Biochemist: The target is a KH domain-containing protein from a Candidatus Bathyarchaeota archaeon: MERVVNVVREVAYAIVGPNKVKVEHSEGNQTLLITLRAVDRKSAGLLIGKNGRIISAIRVIAQVVGQSVNRTMKVVVEVFTEGNRA

The starting antibody Fv, numbered sequentially along each chain, is: VH: EVKLEESGGGLVQAGGSMKLSCVASGFNFRDYLFNWVRQSPEKGLEWVAEINDKRFGYATHYAESVKGRFSISRDDSRSTVYLQMNNLRAEDTGIYYCTRRSFYTPFQNTYWGQGTSVTVSS VL: DIVLTQSPASLAVSPGQRATISCRPSESVDDNLDSFMNWFQQKPGQPPKLLIYASEFLKSGVPARFTGSGSGTDFSLNIHPMEEDDIAMYFCQQLSPGGMTFGGGTKLEIK

The two are predicted to dock like this:
């Protein structure tokens, strides 16, 4: 679990910088949810990439690393931005 | 607060046309993808169409059952999504919901409007 | 396209008891890492409301008596203890880029 989160964190930091994203996780029975909490729209957009290609690649990496730790675990990655809350 | 308000539904003859509107407020409209989803007793919930935001070239996608007859569009300056429905059939009858989703947070920021009723008479 | 088979179509449960609703996709949802399984509640005259996302995680404000589980081709929603406020239609949903698919729904009633 920790290994998967660390890999995703380092990838996210490399894309936007450590000051631009907070990486959180929640563990279910069969699912690890990793949330990339971007500080602004630009950072969220970089993590998503054109047509979602960057976030899709991050999800693939996360799943491969997750399977090396626990073969039955599904890893889910989402991007969240706190901007524009009413 | 987030709000999605659909309008434009009503009674229409088979073969006719109708345009639905969905007016949005309480969030940055430009950052979101929008969908139309319809509901009927016979078919339950059925996805109809999707429109992406400007960063994705406003790309559109349609359910096979409506392709060539329906057109989804948006006006970012008016924070409004539209569904133009042409050549309507009885099976298009149902409640049409406008839904918001984010490519960023596809789970937690999904919202649904109250729906507008469409009845297609033969 | 993935077909979602929900069962049962109707379920009556006494207050305080456990309600279990099943959703079975025609293909493994885990094969597409950009696809996700969600659960919605719909009360009469209202739009569907998100209860559970990514199979197991509660939407903010949803009571802890709702539990989602499953993977691959076998997913379930569990309500325990059952309360009268939980009388509603329940739908599973598969969400992916460029579309979504819904289960046929389960009507949950008080016995």
């Amino acid at each position: 679990m920790e290994r998967v989160v660390n890999v995703v964190r380092e990838v996210a930091y490399a894309i936007v910088g450590p000051n631009k994203v907070k990486v959180e996780h929640s563990e279910g029975n069969q699912t690890l949810l990793i949330t990339l909490r971007a500080v602004d729209r630009k950072s969220a957009g970089l993590l998503i990439g054109k047509n979602g290609r960057i976030i899709s690649a991050i999800r693939v990496i996360a799943q491969v690393v997750g399977q090396s730790v626990n073969r039955t675990m599904k890893v889910v990655v989402e991007v969240f931005t706190e901007g524009n809350r009413a | 607060e987030v709000k999605l308000e659909e309008s434009g539904g009503g009674l229409v003859q088979a073969g006719g046309s109708m345009k639905l509107s969905c007016v949005a407020s309480g969030f940055n409209f430009r950052d979101y993808l929008f969908n139309w989803v319809r509901q009927s007793p016979e078919k339950g919930l059925e996805w109809v169409a999707e429109i992406n935001d400007k960063r994705f070239g406003y790309a559109t996608h349609y359910a096979e059952s409506v392709k060539g007859r329906f057109s989804i569009s948006r006006d970012d300056s008016r924070s409004t999504v539209y569904l133009q429905m042409n050549n309507l059939r009885a099976e298009d009858t149902g409640i049409y919901y406008c839904t918001r989703r984010s490519f960023y947070t596809p789970f937690q920021n999904t919202y649904w409007g109250q729906g507008t009723s469409v009845t297609v008479s033969s | 396209d993935i077909v979602l088979t929900q069962s049962p179509a109707s379920l009556a449960v006494s207050p305080g008891q456990r309600a279990t609703i099943s959703c079975r996709p025609s293909e493994s949802v885990d094969d597409n890492l950009d696809s996700f399984m969600n659960w919605f509640q719909q009360k009469p005259g209202q739009p569907p409301k998100l209860l559970i996302y990514a199979s197991e995680f509660l939407k903010s404000g949803v009571p802890a008596r709702f539990t989602g589980s499953g993977s691959g081709t076998d997913f379930s929603l569990n309500i325990h203890p059952m309360e009268e406020d939980d009388i509603a239609m329940y739908f599973c949903q598969q969400l992916s880029p460029g579309g979504m698919t819904f289960g046929g729904g389960t009507k949950l009633e008080i016995k």

Structural biologist: Every structure and outcome here is computed, not measured.

Biochemist: With H: and L: marking the antibody's chains and target residues unprefixed, is binding likely to be reinforced by D to S at position L:30, L to K at L:33 and E to D at L:56?

Structural biologist: No, it is predicted to be badly undermined. Originally, L:D30 pairs with K74, L:L33 rests against R59, V60 and Q63, and L:E56 hydrogen-bonds to the backbone of N29, Q30 and T31. The variant cannot be placed reliably, and no single mutation can be blamed.

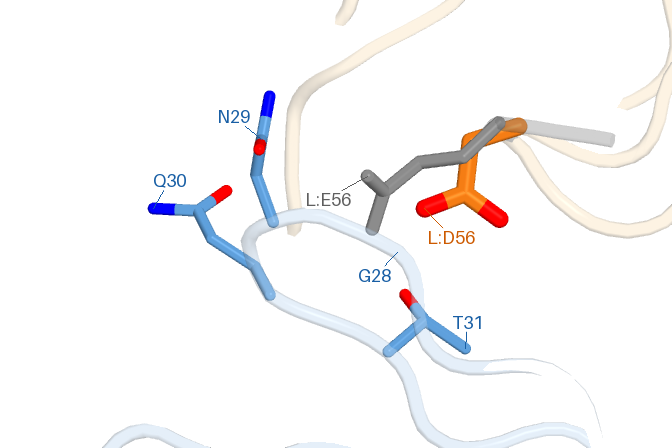
E to D at L:56, overlaid on the earlier pose near G28 to T31, with the old side chain gray, the new orange and the target blue. The close-ups each come from a single predicted structure, whose polar contacts are dashed; the description keeps to bonds found in a majority of the models.

Biochemist: Could T to P at position H:105, with E to D at L:56, give a tighter hold?

Structural biologist: No, a far looser predicted hold, with no dependable pose. H:T105 makes a backbone hydrogen bond with V79, which proline might disrupt, while the shorter aspartate may not reach the N29 loop.

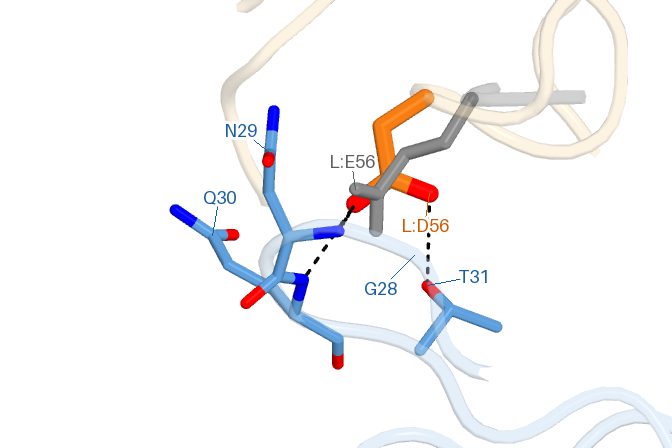
E to D at L:56, beside G28 to T31.

Biochemist: Which direction does affinity move with Y to W at position H:104 and D to N at L:34?

Structural biologist: Nowhere much, in the prediction. Tryptophan keeps tyrosine's contacts with I48 and V79. Asparagine still bonds to S56 and replaces the R59 salt bridge with a hydrogen bond, so similar chemistry may suffice.

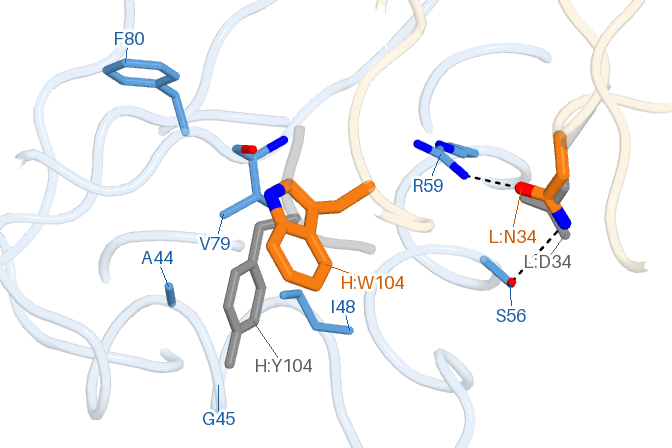
Y to W at H:104 and D to N at L:34, with I48, S56, R59 and V79.

Biochemist: With Y replacing D at position L:34, would the binder hold more firmly?

Structural biologist: No, less firmly, as modelled. The pose is uncertain, but a bulky ring probably fits poorly where aspartate engages S56 and R59.

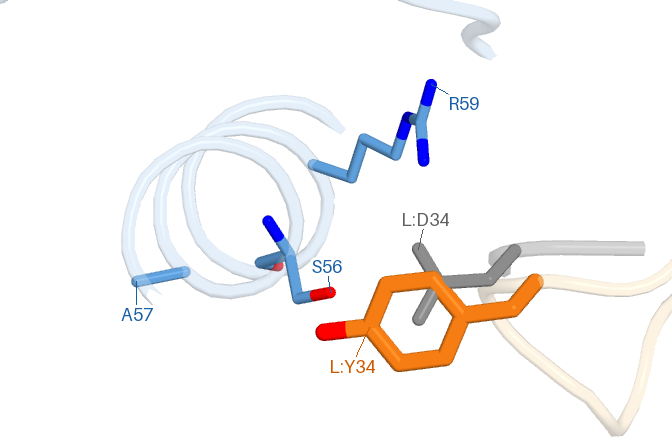
D to Y at L:34, overlaid on the earlier pose near S56 and R59.

Biochemist: Is binding likely to be reinforced by Y to F at position H:104, F to I at H:107 and E to K at L:56?

Structural biologist: No, it is predicted to suffer greatly, leaving no trustworthy pose. The mutations remove a hydroxyl from the ring against I48, replace the ring against V76 and E78, and reverse the charge at the N29 loop, where lysine cannot accept hydrogen bonds.

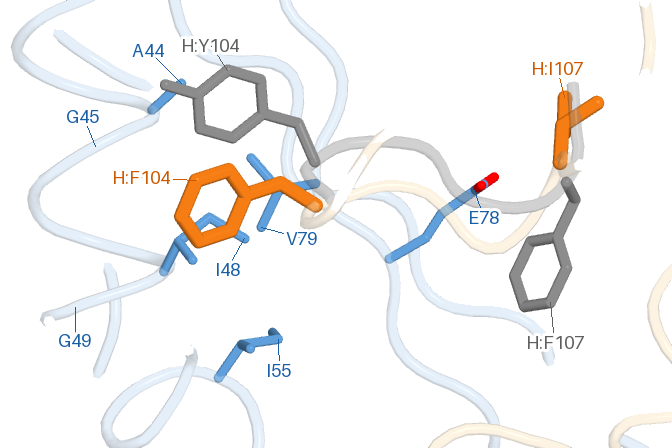
Y to F at H:104 and F to I at H:107, overlaid on the earlier pose near I48, E78 and V79.

Biochemist: Could D to R at position H:31 tighten the hold?

Structural biologist: No, the expected hold is looser. H:D31 forms a salt bridge with R41, which arginine would presumably repel, though the new geometry is uncertain.

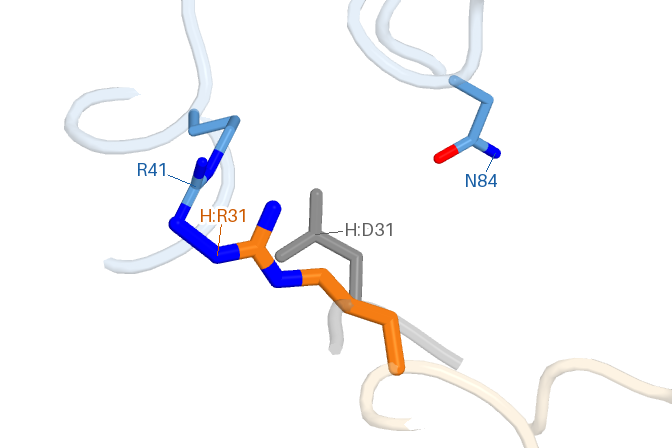
D to R at H:31, with R41 and N84.

Biochemist: Which way does affinity move with R to M at position H:55 and V to I at L:29?

Structural biologist: Upward, by prediction, so this variant replaces the start as our template. H:R55 has no stable partner, whereas methionine lies against R41 and G45, perhaps also relieving charge repulsion. L:29 only grazes K74 either way, but neither mutation is tested alone.

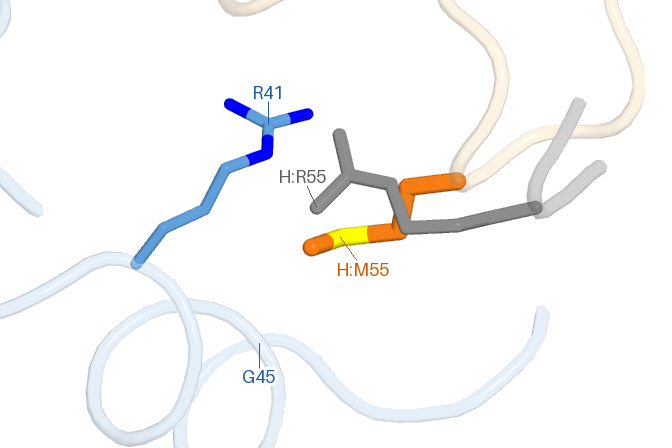
R to M at H:55, with R41 and G45.

Biochemist: Given T to G at position H:105, would the binder hold more firmly?

Structural biologist: Yes, far more firmly in the model, and this becomes the template. Threonine's contacts, by now with E78, largely vanish, while L:D34 settles against S56 and L:F36 against R59. Removing the side chain may let the interface seat more closely.

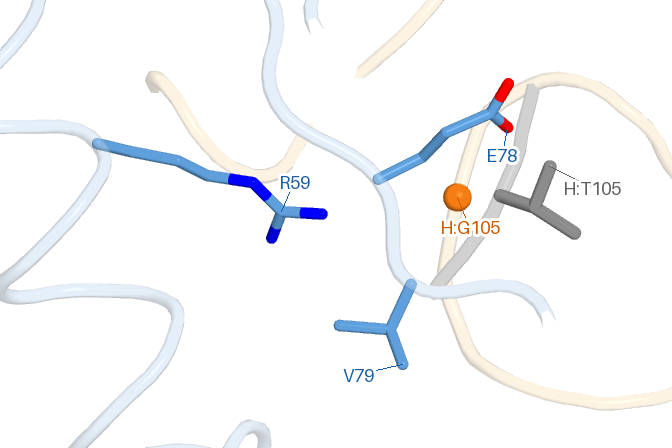
T to G at H:105, with R59, E78 and V79.

Biochemist: Is binding likely to be reinforced by F to L at position H:107, Y to K at H:111 and Y to H at L:53?

Structural biologist: No, the prediction has it undermined. H:107 loses its F80 packing and backbone bond to E78, H:111 its faint contact with A86, and L:53 most of its contact with the target's L33. Neighbouring H:P106 also leaves V76 and E78, suggesting poorer coverage of the strands.

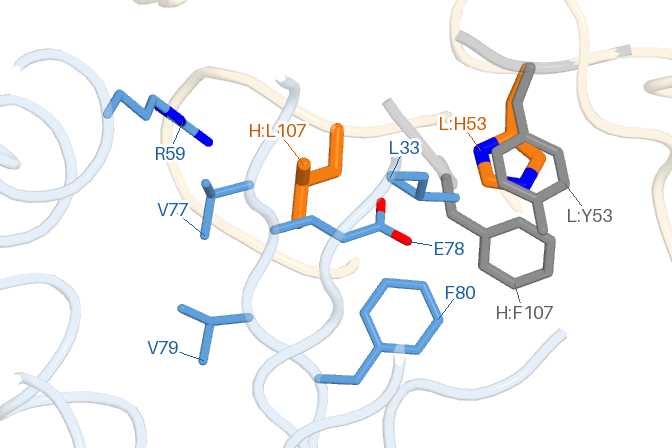
F to L at H:107 and Y to H at L:53 near target L33, E78 and F80, with the old binder overlaid on the new pose.

Biochemist: Could L to P at position L:33 and P to I at L:97 give a tighter hold?

Structural biologist: Yes, a tighter predicted hold, and both join the template. Proline retains leucine's contacts with R59 and Q63, isoleucine newly brushes N51, G52 and S56, and the H:Y104 backbone gains a bond to R59. Proline may steady its loop, though the credit cannot be divided.

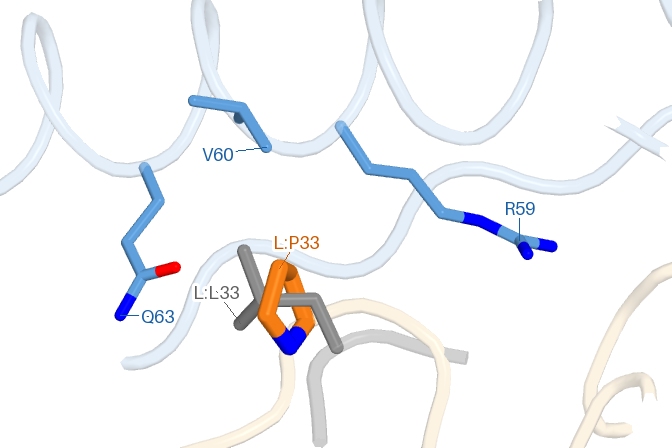
L to P at L:33, with R59, V60 and Q63.

Biochemist: Where does affinity go with Q to R at position H:108?

Structural biologist: Downward, as computed. Glutamine has no lasting contact here. Arginine gains a salt bridge with E78 but approaches R37, while H:F107 loses F80 and L:Y53 loses target L33. Repulsion and lost packing probably outweigh the bridge.

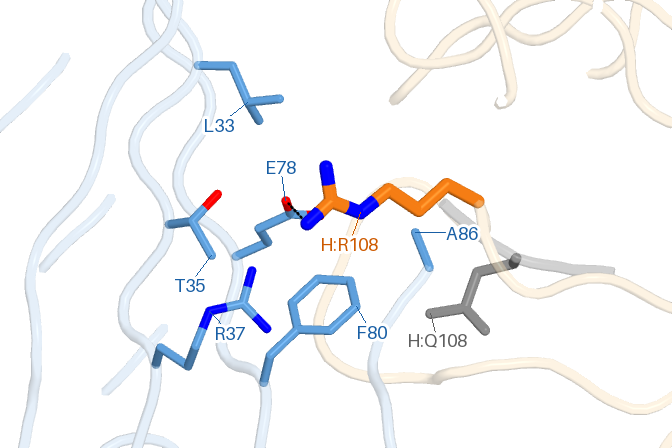
Q to R at H:108 near R37, E78 and A86, with the old binder overlaid on the new pose.

Biochemist: With F to G at position H:103, F to N at H:107 and D to N at L:30, would it hold more firmly?

Structural biologist: Yes, more firmly by prediction, and all enter the template. H:N107 keeps the F80 contact and bonds to E78 through its backbone. L:N30 trades the K74 salt bridge for packing, and the L:N32 backbone gains a bond to K74. Yet H:103 gives up extensive packing, including I48 and V79, so the contacts don't fully explain the gain.

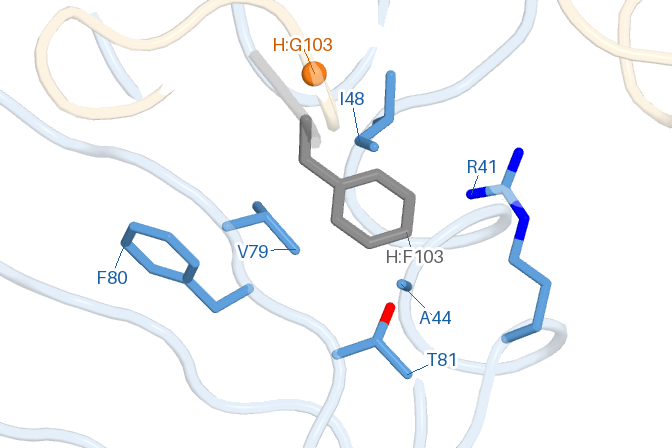
F to G at H:103, with A44, I48, V79 and F80.

Biochemist: Is binding likely to be reinforced by F to L at position H:56 and N to P at H:107?

Structural biologist: No, it is expected to weaken. Leucine only skims the I48 to K50 patch that phenylalanine covers. Proline, lacking a backbone NH, loses the E78 bond, and the F80 contact goes too. Either mutation could be responsible.

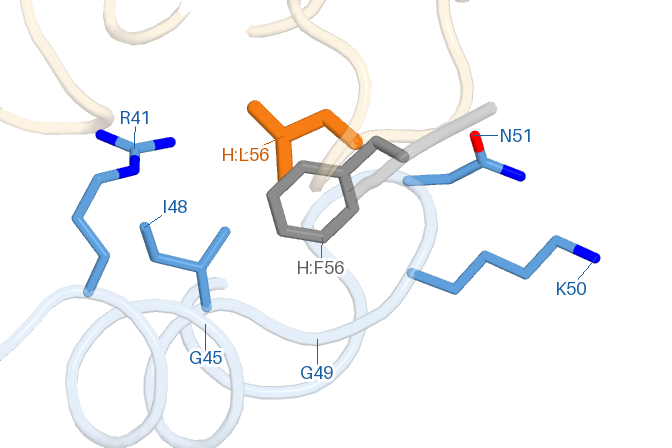
F to L at H:56, with I48, G49 and K50.

Biochemist: Could N to L at position H:107 tighten the hold?

Structural biologist: No, the modelled hold stays similar, so asparagine remains. Leucine keeps the F80 contact without the E78 bond, suggesting that bond is dispensable.

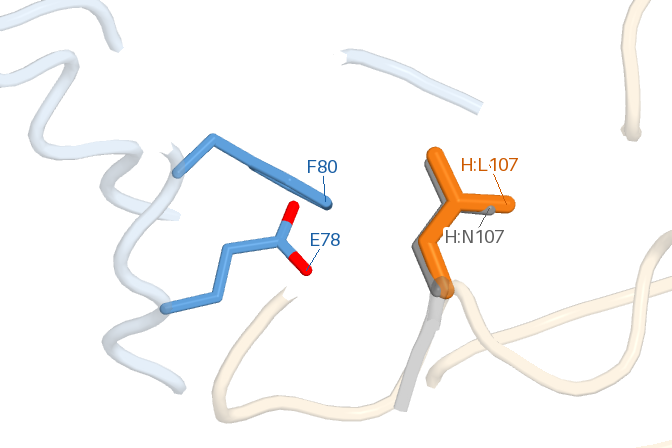
N to L at H:107, with E78 and F80.

Biochemist: Which direction does affinity move with S to T at position L:35 and F to G at L:36?

Structural biologist: Sharply downward, in the prediction. L:35 loses its backbone bond to K74, glycine cannot replace the ring against R59 and V76, and L:A54 also loses V76. Together they may leave a gap in the interface.

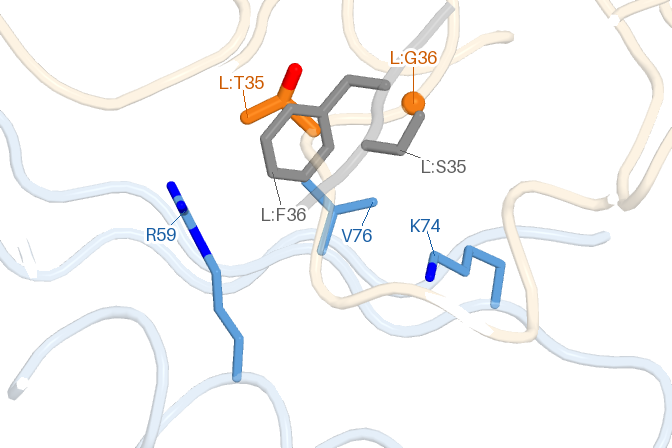
S to T at L:35 and F to G at L:36, with R59, K74 and V76.

Biochemist: Which design is best overall?

Structural biologist: The one carrying H:M55, H:G103, H:G105, H:N107, L:I29, L:N30, L:P33 and L:I97, predicted to bind far better than the start: VH: EVKLEESGGGLVQAGGSMKLSCVASGFNFRDYLFNWVRQSPEKGLEWVAEINDKMFGYATHYAESVKGRFSISRDDSRSTVYLQMNNLRAEDTGIYYCTRRSGYGPNQNTYWGQGTSVTVSS VL: DIVLTQSPASLAVSPGQRATISCRPSESINDNPDSFMNWFQQKPGQPPKLLIYASEFLKSGVPARFTGSGSGTDFSLNIHPMEEDDIAMYFCQQLSIGGMTFGGGTKLEIK

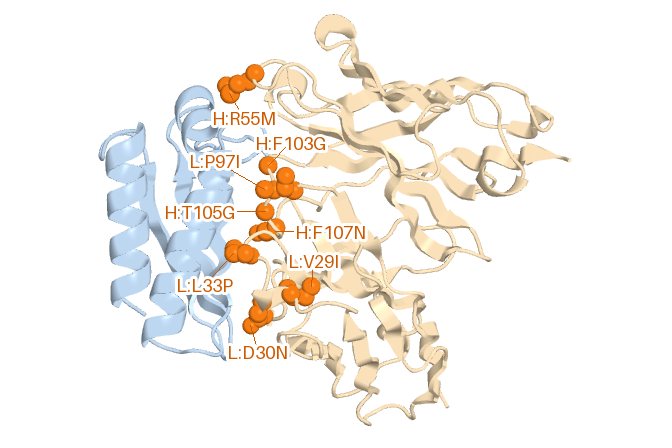
The final complex, with the target pale blue, the binder pale orange and mutated side chains as orange spheres.

Biochemist: What does this target want from a binder?

Structural biologist: The predictions favor an acid at H:31 facing R41, a small polar residue at L:34 for S56 and R59, and glycine at H:105. Less directly, combined mutations support glutamate at L:56 for the N29 loop, methionine at H:55, and aromatic rings at H:56, L:36 and L:53 against the target's I48, V76 and L33, respectively. H:104 appears to accept tyrosine or tryptophan, and H:107 asparagine or leucine. The predictions disfavor arginine at H:31 or H:108, near the target's own arginines, and a bulky ring at L:34.